The target is a macro domain-containing protein from Bacilli. The site spans a helix running through its residues in the forties, a neighbouring strand, and a second helix with adjoining loops.

Target sequence: MLHVVQGDLLESDCTVIAHQCNCFNTMGAGIAKQIKNKYPLAYVMDQQAPYSPMDRLGEVTFAFYDSPPLLIFNLYGQYSYGKGRHTDYNALSNSISKMMRTIQSMPEHVRQEFPFVKVGVPYGLGSGLAGGYWNKVKLILDYYSEEFKIDIFAYKL

Starting design, an 88-residue minibinder: MTALEKVLETAIIRERVEVELEDGSIEPVELNLTKDGGLFASRTGIRRASPESKPKPPPATFWFQLLSEFLRRIRKNPEFREKVRRAR

Co-folded model of the target and the binder:
């Protein structure tokens, strides 16, 4: 089930966090810039992935931190950036699906390093600077939350 | 300076490990641990499925094998565990 909660995603107890990225490796504004500053390995994984921009759309990359255990997913739900609507709902849906499959693919001994699996996203994922509609993104998040039986928490400041 | 170079400046551990890819091949990589706990792999060789294929990032199983190898070394190797402790 998708849950909307009050709080700062980057100060939360989530063990998996995700945000939407463009396919041009900027991470230059909004929550993406905050993630780049706090978790620079997330940006390195974004930069180092050998995708062309077109092949990146609908994919994911992620970084892992061990202290505390944390997965950070870059969801390629938009091709470009700037003014106007850039969110591609099919691409975002594919990215969320791939993230959920990745979480479920963790070997037992890796999963045991996490105190629990708690997935957090920013409230308004894909809707703020990327220009998508939060009501549509909410439905996509809730669909995959139910499909994979993993709760998703949208953090609203 | 590149984002990779900035992260590598914070690397406190650099260890050569071998990981088994989904196709059964063994890839030698450099395991990097950053001061803030980031686990990163640098390739020590060149690997490509074929010249005609599009390049792809390593699959999730690669990253989980890297993490598994790190955890194994912490658990089973007192010298490695002490090296990590001193570096942090």
């Amino acid at each position: 089930m998708l849950h909307v909660v009050q709080g700062d995603l980057l100060e939360s107890d989530c063990t998996v966090i995700a945000h939407q990225c463009n396919c041009f490796n900027t991470m230059g504004a909004g929550i993406a810039k905050q993630i780049k500053n706090k978790y620079p390995l997330a940006y390195v994984m974004d930069q180092q992935a050998p995708y062309s921009p077109m092949d990146r759309l609908g994919e994911v990359t992620f970084a892992f931190y061990d202290s505390p255990p944390l997965l950070i997913f870059n969801l390629y739900g938009q091709y470009s950036y700037g003014k106007g609507r850039h969110t591609d709902y099919n691409a975002l849906s594919n990215s969320i699906s791939k993230m959920m499959r990745t979480i479920q693919s963790m070997p037992e001994h890796v999963r045991q390093e996490f105190p629990f699996v708690k997935v957090g996203v920013p409230y308004g994922l894909g809707s703020g600077l990327a220009g998508g509609y939060w009501n549509k993104v909410k439905l996509i998040l809730d669909y995959y939350s139910e499909e994979f039986k993993i709760d998703i928490f949208a953090y609203k400041l | 300076m590149t984002a990779l170079e900035k992260v590598l400046e914070t690397a406190i551990i650099r260890e050569r490990v071998e990981v088994e890819l989904e196709d059964g091949s063994i890839e030698p990589v450099e395991l990097n641990l950053t001061k803030d706990g980031g686990l990163f792999a640098s390739r020590t060789g060149i690997r490509r499925a074929s010249p005609e294929s599009k390049p792809k990032p390593p699959p999730a199983t690669f990253w989980f094998q890297l993490l598994s190898e790190f955890l194994r070394r912490i658990r089973k190797n007192p010298e490695f565990r002490e090296k990590v402790r001193r570096a942090r």

The binder's first helix rests against target P40, Y43 and V44. Its third strand pairs with the backbone of target F64 and D66, and its second helix lies across target F62, F64 and M106. All structures and binding outcomes here are computed, and none has been measured. Substitutions always refer to the binder, and each mutant is built on and compared with the working design, the best so far.

## Mutant 1

Q: What does G38N/K54A/A60M/R88K do, spanning strand 3, helix 2 and two loops?

A: Predicted affinity falls sharply, and no reliable complex emerges. Binder A60 sits against target F62, where methionine may be too large, and binder R88 forms a salt bridge with target D66. No single substitution can be blamed.

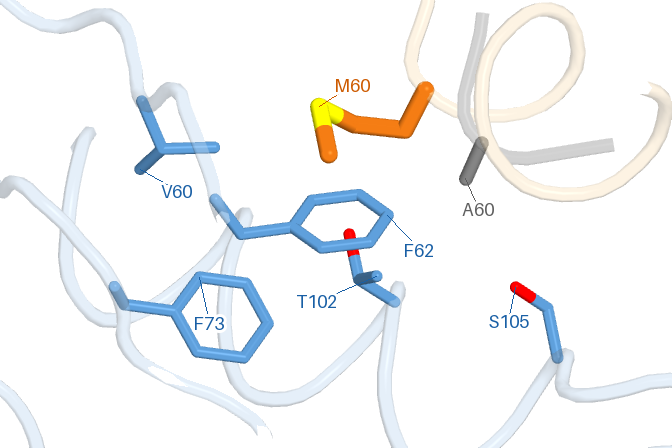
A60M near target V60, F62 and T102, with the old side chain gray, the new one orange and target residues blue. Each close-up shows one of several predicted models, with close polar atoms joined by dashes; a bond that most other predictions lack is treated as absent in the text.

## Mutant 2

Q: How does L4P/D36N/L39W/F70Y fare, touching both helices, a loop and strand 3?

A: Predicted binding is much weaker, with no trustworthy placement. Proline could distort the helix where binder L4 meets target V44, and tryptophan could crowd the strand pairing at target F64. We discard the mutant.

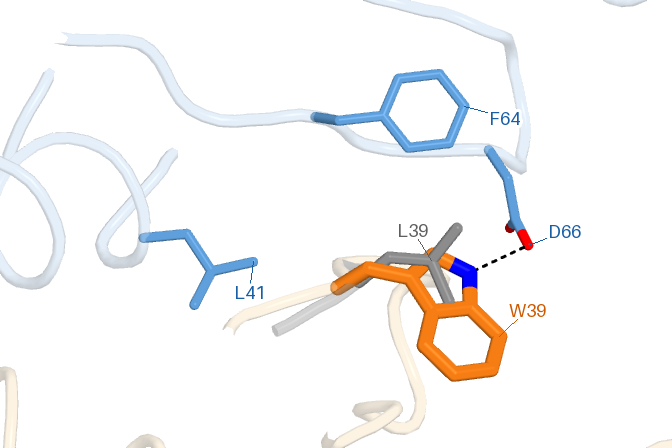
L39W beside target L41, F64 and D66.

## Mutant 3

Q: What happens with R72E, a charge reversal in helix 2?

A: Computed binding goes up greatly. The arginine has no lasting target contact, whereas glutamate lies against target H109. Hydrogen bonds also appear from binder S68 to that histidine's backbone and from binder A41's backbone to target Q48. An acid plausibly suits histidine, which can donate a hydrogen bond or carry positive charge. This becomes the working design.

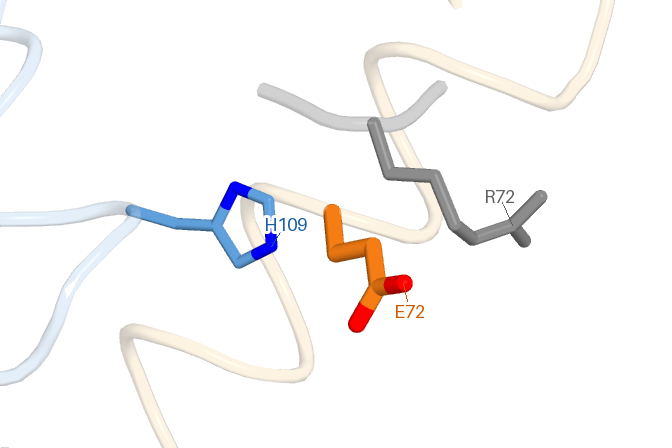
R72E next to target H109.

## Mutant 4

Q: And S68P, one turn earlier in that helix?

A: Predicted affinity falls steeply. Serine touches target P107 and hydrogen-bonds to the backbone of target H109. Proline reaches target H109 and V110 but loses that bond, and binder E72 and R75 lose hold of the histidine. Proline probably bends the helix, so serine stays.

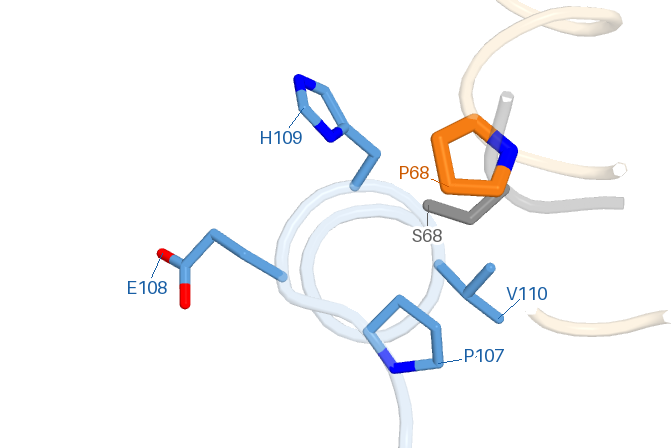
S68P among target P107, H109 and V110.

## Mutant 5

Q: What follows from F40P/S42G in strand 3?

A: Computed binding goes far down, leaving no dependable pose. Binder F40 covers hydrophobic target L41 and M45, while binder S42 only grazes target Q48. Proline and glycine both tend to destabilize strands, so either could be responsible.

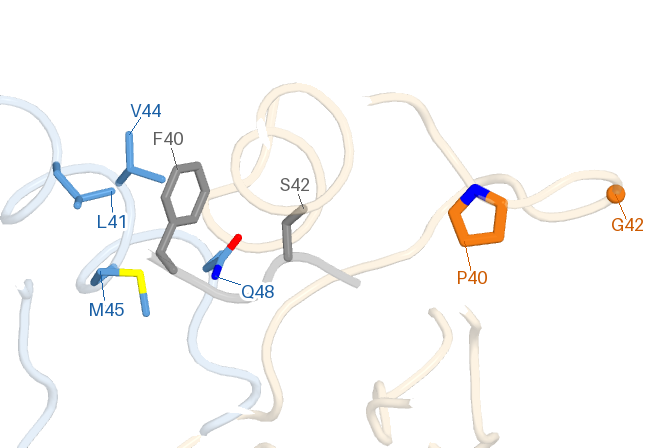
F40P/S42G, overlaid on the earlier design's pose, near target L41, M45 and Q48.

## Mutant 6

Q: What about R16E/V29L, in strands 1 and 2?

A: Predicted binding is stronger, and we keep both. Neither position steadily touches the target, before or after. Elsewhere, binder F64 and L67 gain contact with target F64, while binder F64 leaves target P107 and V110. The effect may be indirect, and the contacts do not identify its source.

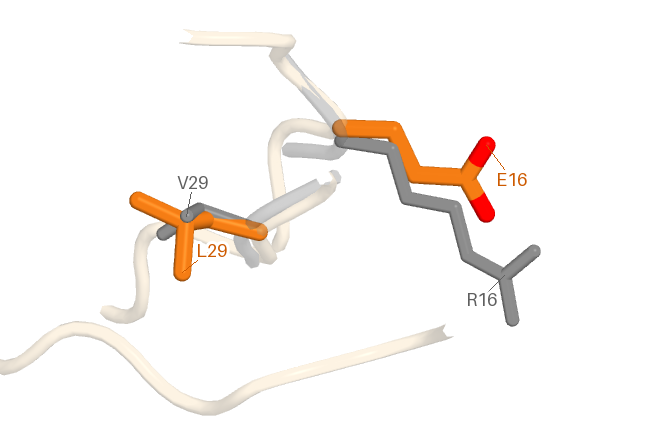
R16E/V29L, with no target residue close enough to draw.

## Mutant 7

Q: What does K76S do in helix 2?

A: Predicted affinity is essentially unchanged. Neither lysine nor serine holds a target contact, so this charge seems dispensable. The working design stands.

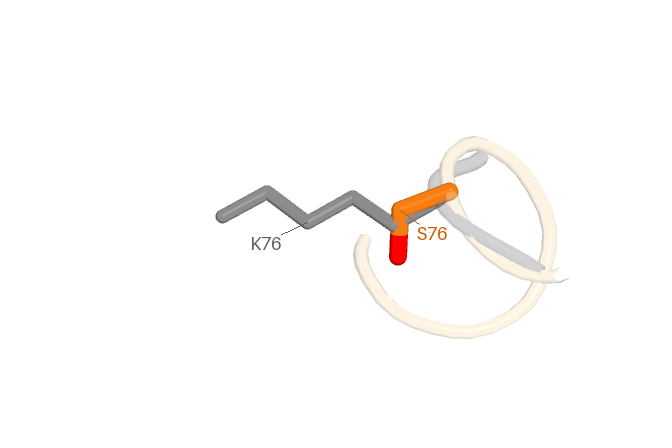
K76S, with no target residue near enough to show.

## Mutant 8

Q: How does strand 3 respond to L39I/F40L?

A: Predicted binding is far weaker, so we drop the pair. Isoleucine retains leucine's backbone bond and packing with target F64. At binder position 40, leucine keeps target L41 but loses M45. These modest differences do not readily explain so large a fall.

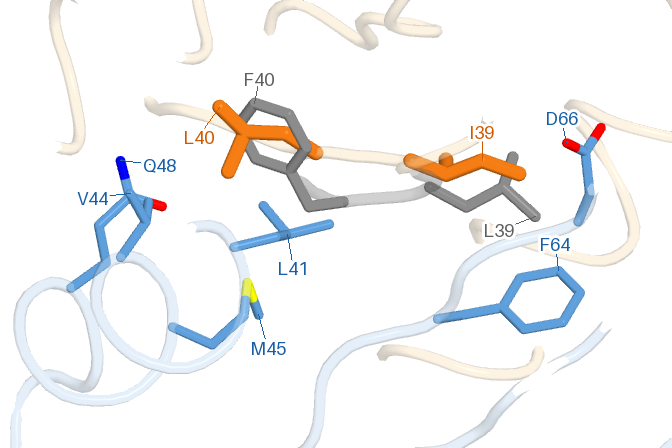
L39I/F40L with target L41, M45 and F64.

## Mutant 9

Q: What comes of L4M/L33V/L71A/E72R, in both helices and strand 2?

A: Computed binding goes down heavily. Methionine adds target Q48 to V44, valine loses a faint contact with target D66, and alanine trades D66 for target F64 and F114. Arginine forms a salt bridge with target E113, but binder S68 loses its bond to target H109. Undoing R72E is a likely contributor, though it is not isolated here.

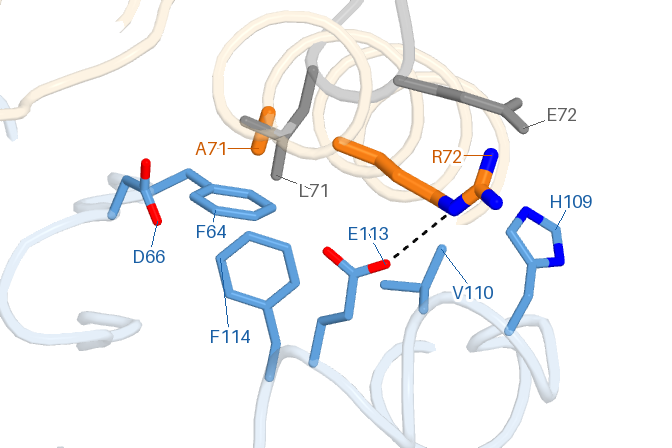
L71A/E72R near target F64, D66, H109 and E113.

## Mutant 10

Q: What if F40L/S68T alters strand 3 and helix 2 together?

A: Predicted affinity holds about level, and the working design stays. Leucine again loses target M45. Threonine gives up serine's bond to target H109 but adds packing against target F64 and V110, while binder R75 bonds to the histidine's backbone. This points toward L39I as the trouble in mutant 8, unless threonine is compensating here.

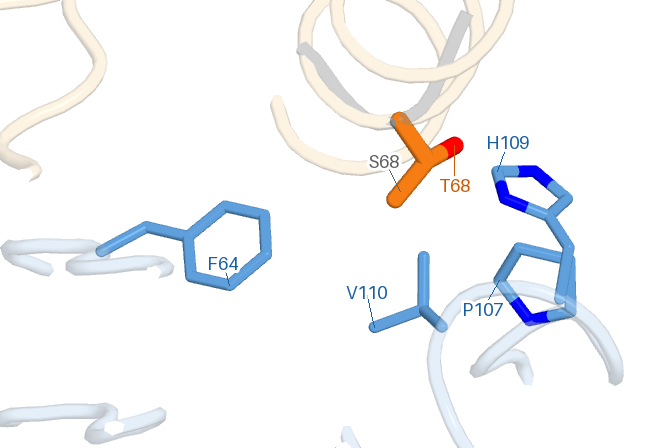
S68T beside target F64, P107, H109 and V110.

## Mutant 11

Q: How does L4R/F40V play out in helix 1 and strand 3?

A: Predicted affinity falls a long way, with no convincing complex. Arginine brings charge to a position facing hydrophobic target V44, and valine may be too short to cover target L41. Either could weaken this patch.

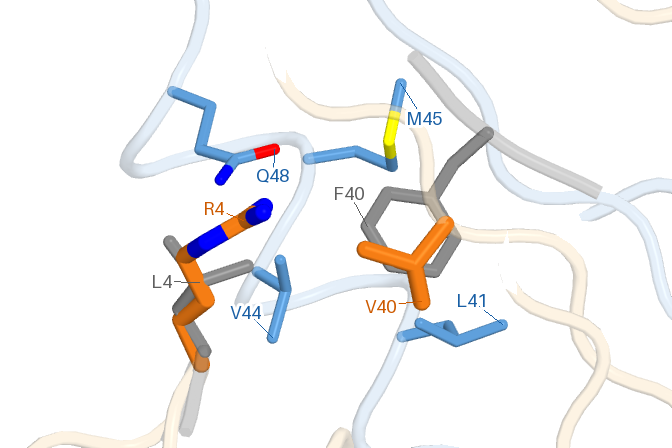
L4R/F40V near target L41, V44 and M45.

## Mutant 12

Q: What is the effect of G37F/L39M/A60D/Q65L, in strand 3 and helix 2?

A: Predicted binding is much weaker, and the binder cannot be reliably placed. Binder G37 and L39 supply the backbone bonds to target D66 and F64, which a bulky ring at 37 might obstruct. Aspartate at 60 would also put charge against target F62. These possible causes remain entangled.

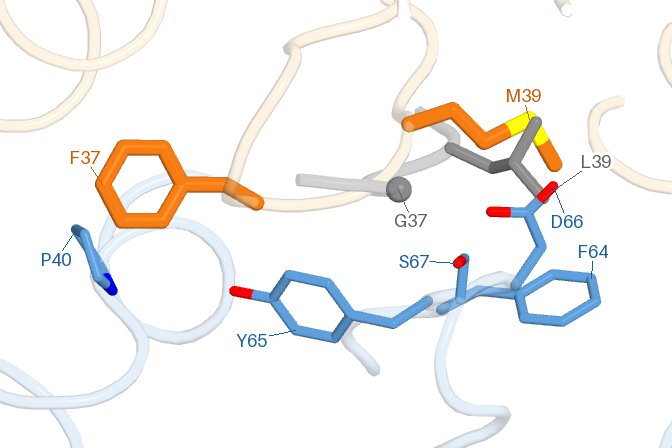
G37F/L39M, overlaid on the earlier design's pose, near target F64, Y65 and D66.

## Mutant 13

Q: What happens with T61V in helix 2?

A: Computed binding hardly moves. Both similarly shaped side chains rest on target T102, suggesting that the hydroxyl matters little. Binder Q65 gains a hydrogen bond to target S105 without evident benefit, and threonine stays.

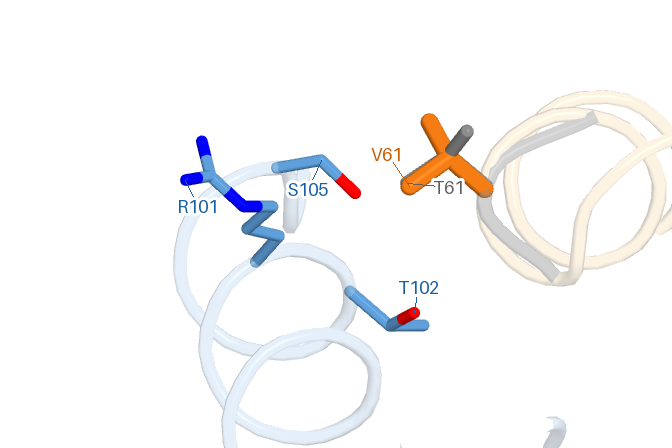
T61V by target R101, T102 and S105.

## Mutant 14

Q: What does F64Y, one added hydroxyl in helix 2, do?

A: Predicted affinity falls sharply. Phenylalanine nests among target F62, F64, L71, T102 and M106. Tyrosine hydrogen-bonds to the backbone of target T102 and reaches P107 and V110, but loses the first three. The hydroxyl apparently draws the ring out of its hydrophobic pocket, and we retain phenylalanine.

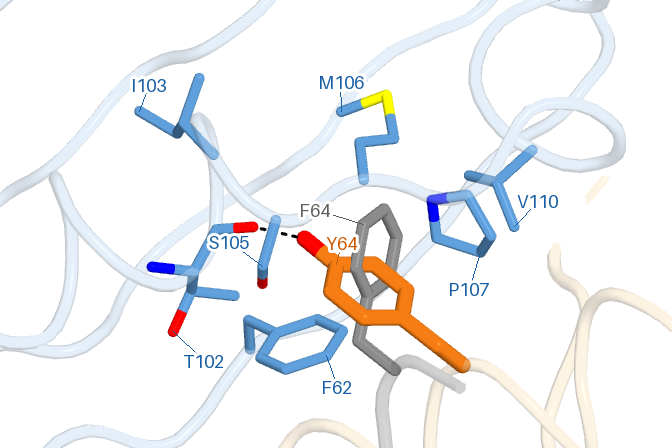
F64Y among target F62, T102, M106 and V110.

## Mutant 15

Q: How about A11V/E27L/S42I/R43E, in a loop and strands 2 and 3?

A: Computed binding goes up, giving a new working design. Binder positions 11 and 27 remain without steady contacts, isoleucine loses serine's slight touch on target Q48, and glutamate at 43 just brushes target P50. Contacts do not explain the gain. Isoleucine may favor the strand, but no substitution earns individual credit.

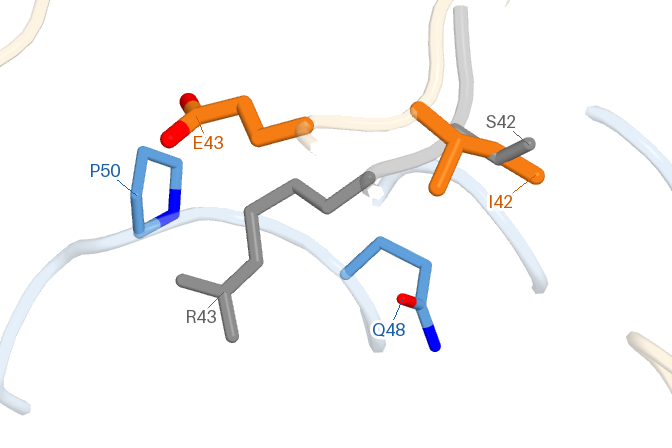
S42I/R43E near target Q48 and P50.

## Mutant 16

Q: What does L39Y do in strand 3?

A: Predicted binding is about the same, so leucine stays. Tyrosine preserves the backbone bond and packing with target F64, and adds packing and a hydrogen bond with target D66. There is evidently room for a ring, though the extra contacts bring no clear advantage.

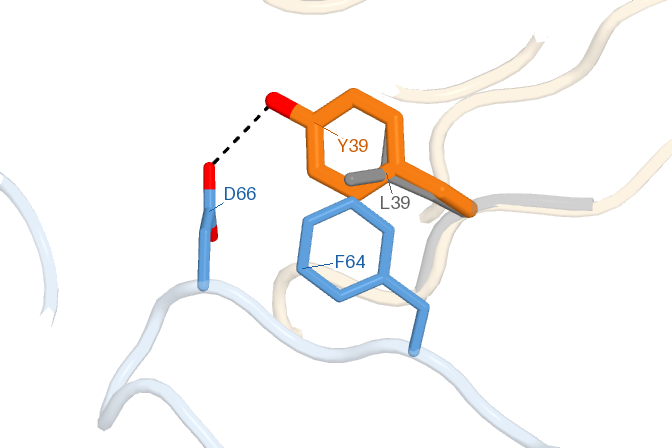
L39Y beside target F64 and D66.

## Mutant 17

Q: What results from A3S/F64W, one substitution in each helix?

A: Computed binding goes down by a wide margin. Serine keeps alanine's contact with target Y43. Tryptophan retains phenylalanine's partners and adds more, including a backbone bond to target T102. However, binder W63 and L67 lose target F62, and L67 also loses target F64. The larger ring may pry its neighbours away, although A3S is not ruled out.

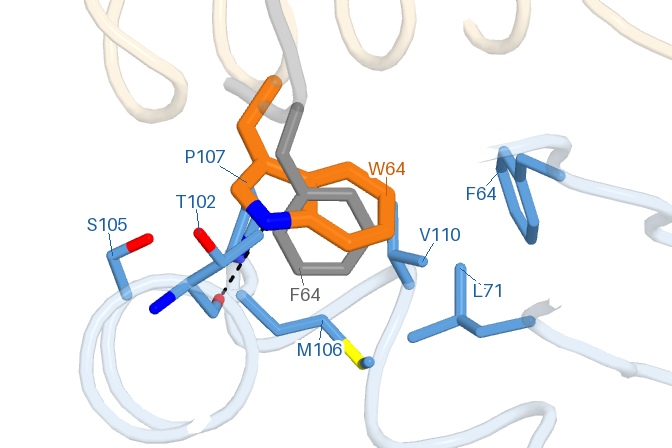
F64W among target F64, L71, T102 and M106.

## What the target favors

The best design is mutant 15, carrying A11V/R16E/E27L/V29L/S42I/R43E/R72E, with predicted binding far stronger than the start.

Final sequence: MTALEKVLETVIIREEVEVELEDGSILPLELNLTKDGGLFAIETGIRRASPESKPKPPPATFWFQLLSEFLERIRKNPEFREKVRRAR

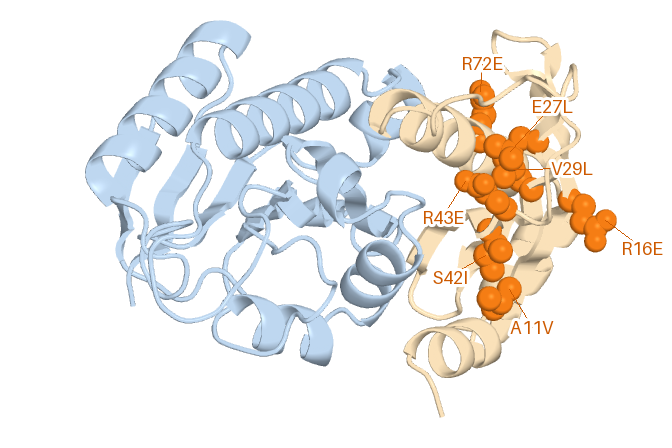
The final complex, target pale blue and binder pale orange, with side chains that differ from the start as orange spheres.

The predictions favor a hydrophobic centre: phenylalanine at binder 64 in the pocket of target F62, F64, L71, T102 and M106, flanked by binder A60, W63 and L67. Binder G37 and L39 pair with the target strand, and tyrosine is also tolerated at 39. Nonpolar binder L4, V7 and F40 cover target V44 and L41.

At the rim, they favor glutamate at binder 72 against target H109, the clearest single gain, and a small serine or possibly threonine at 68. Binder R75 and R88 form salt bridges with target D66, though neither is tested alone. Substitutions with little target contact can also help in combination.

They disfavor tyrosine and probably tryptophan at binder 64, and proline at 68. Combined mutants also caution against proline in the other contacting segments, charge facing hydrophobic patches, bulk at 37 or 60, and isoleucine at 39. An added hydrogen bond seems a poor trade when it disturbs the central packing.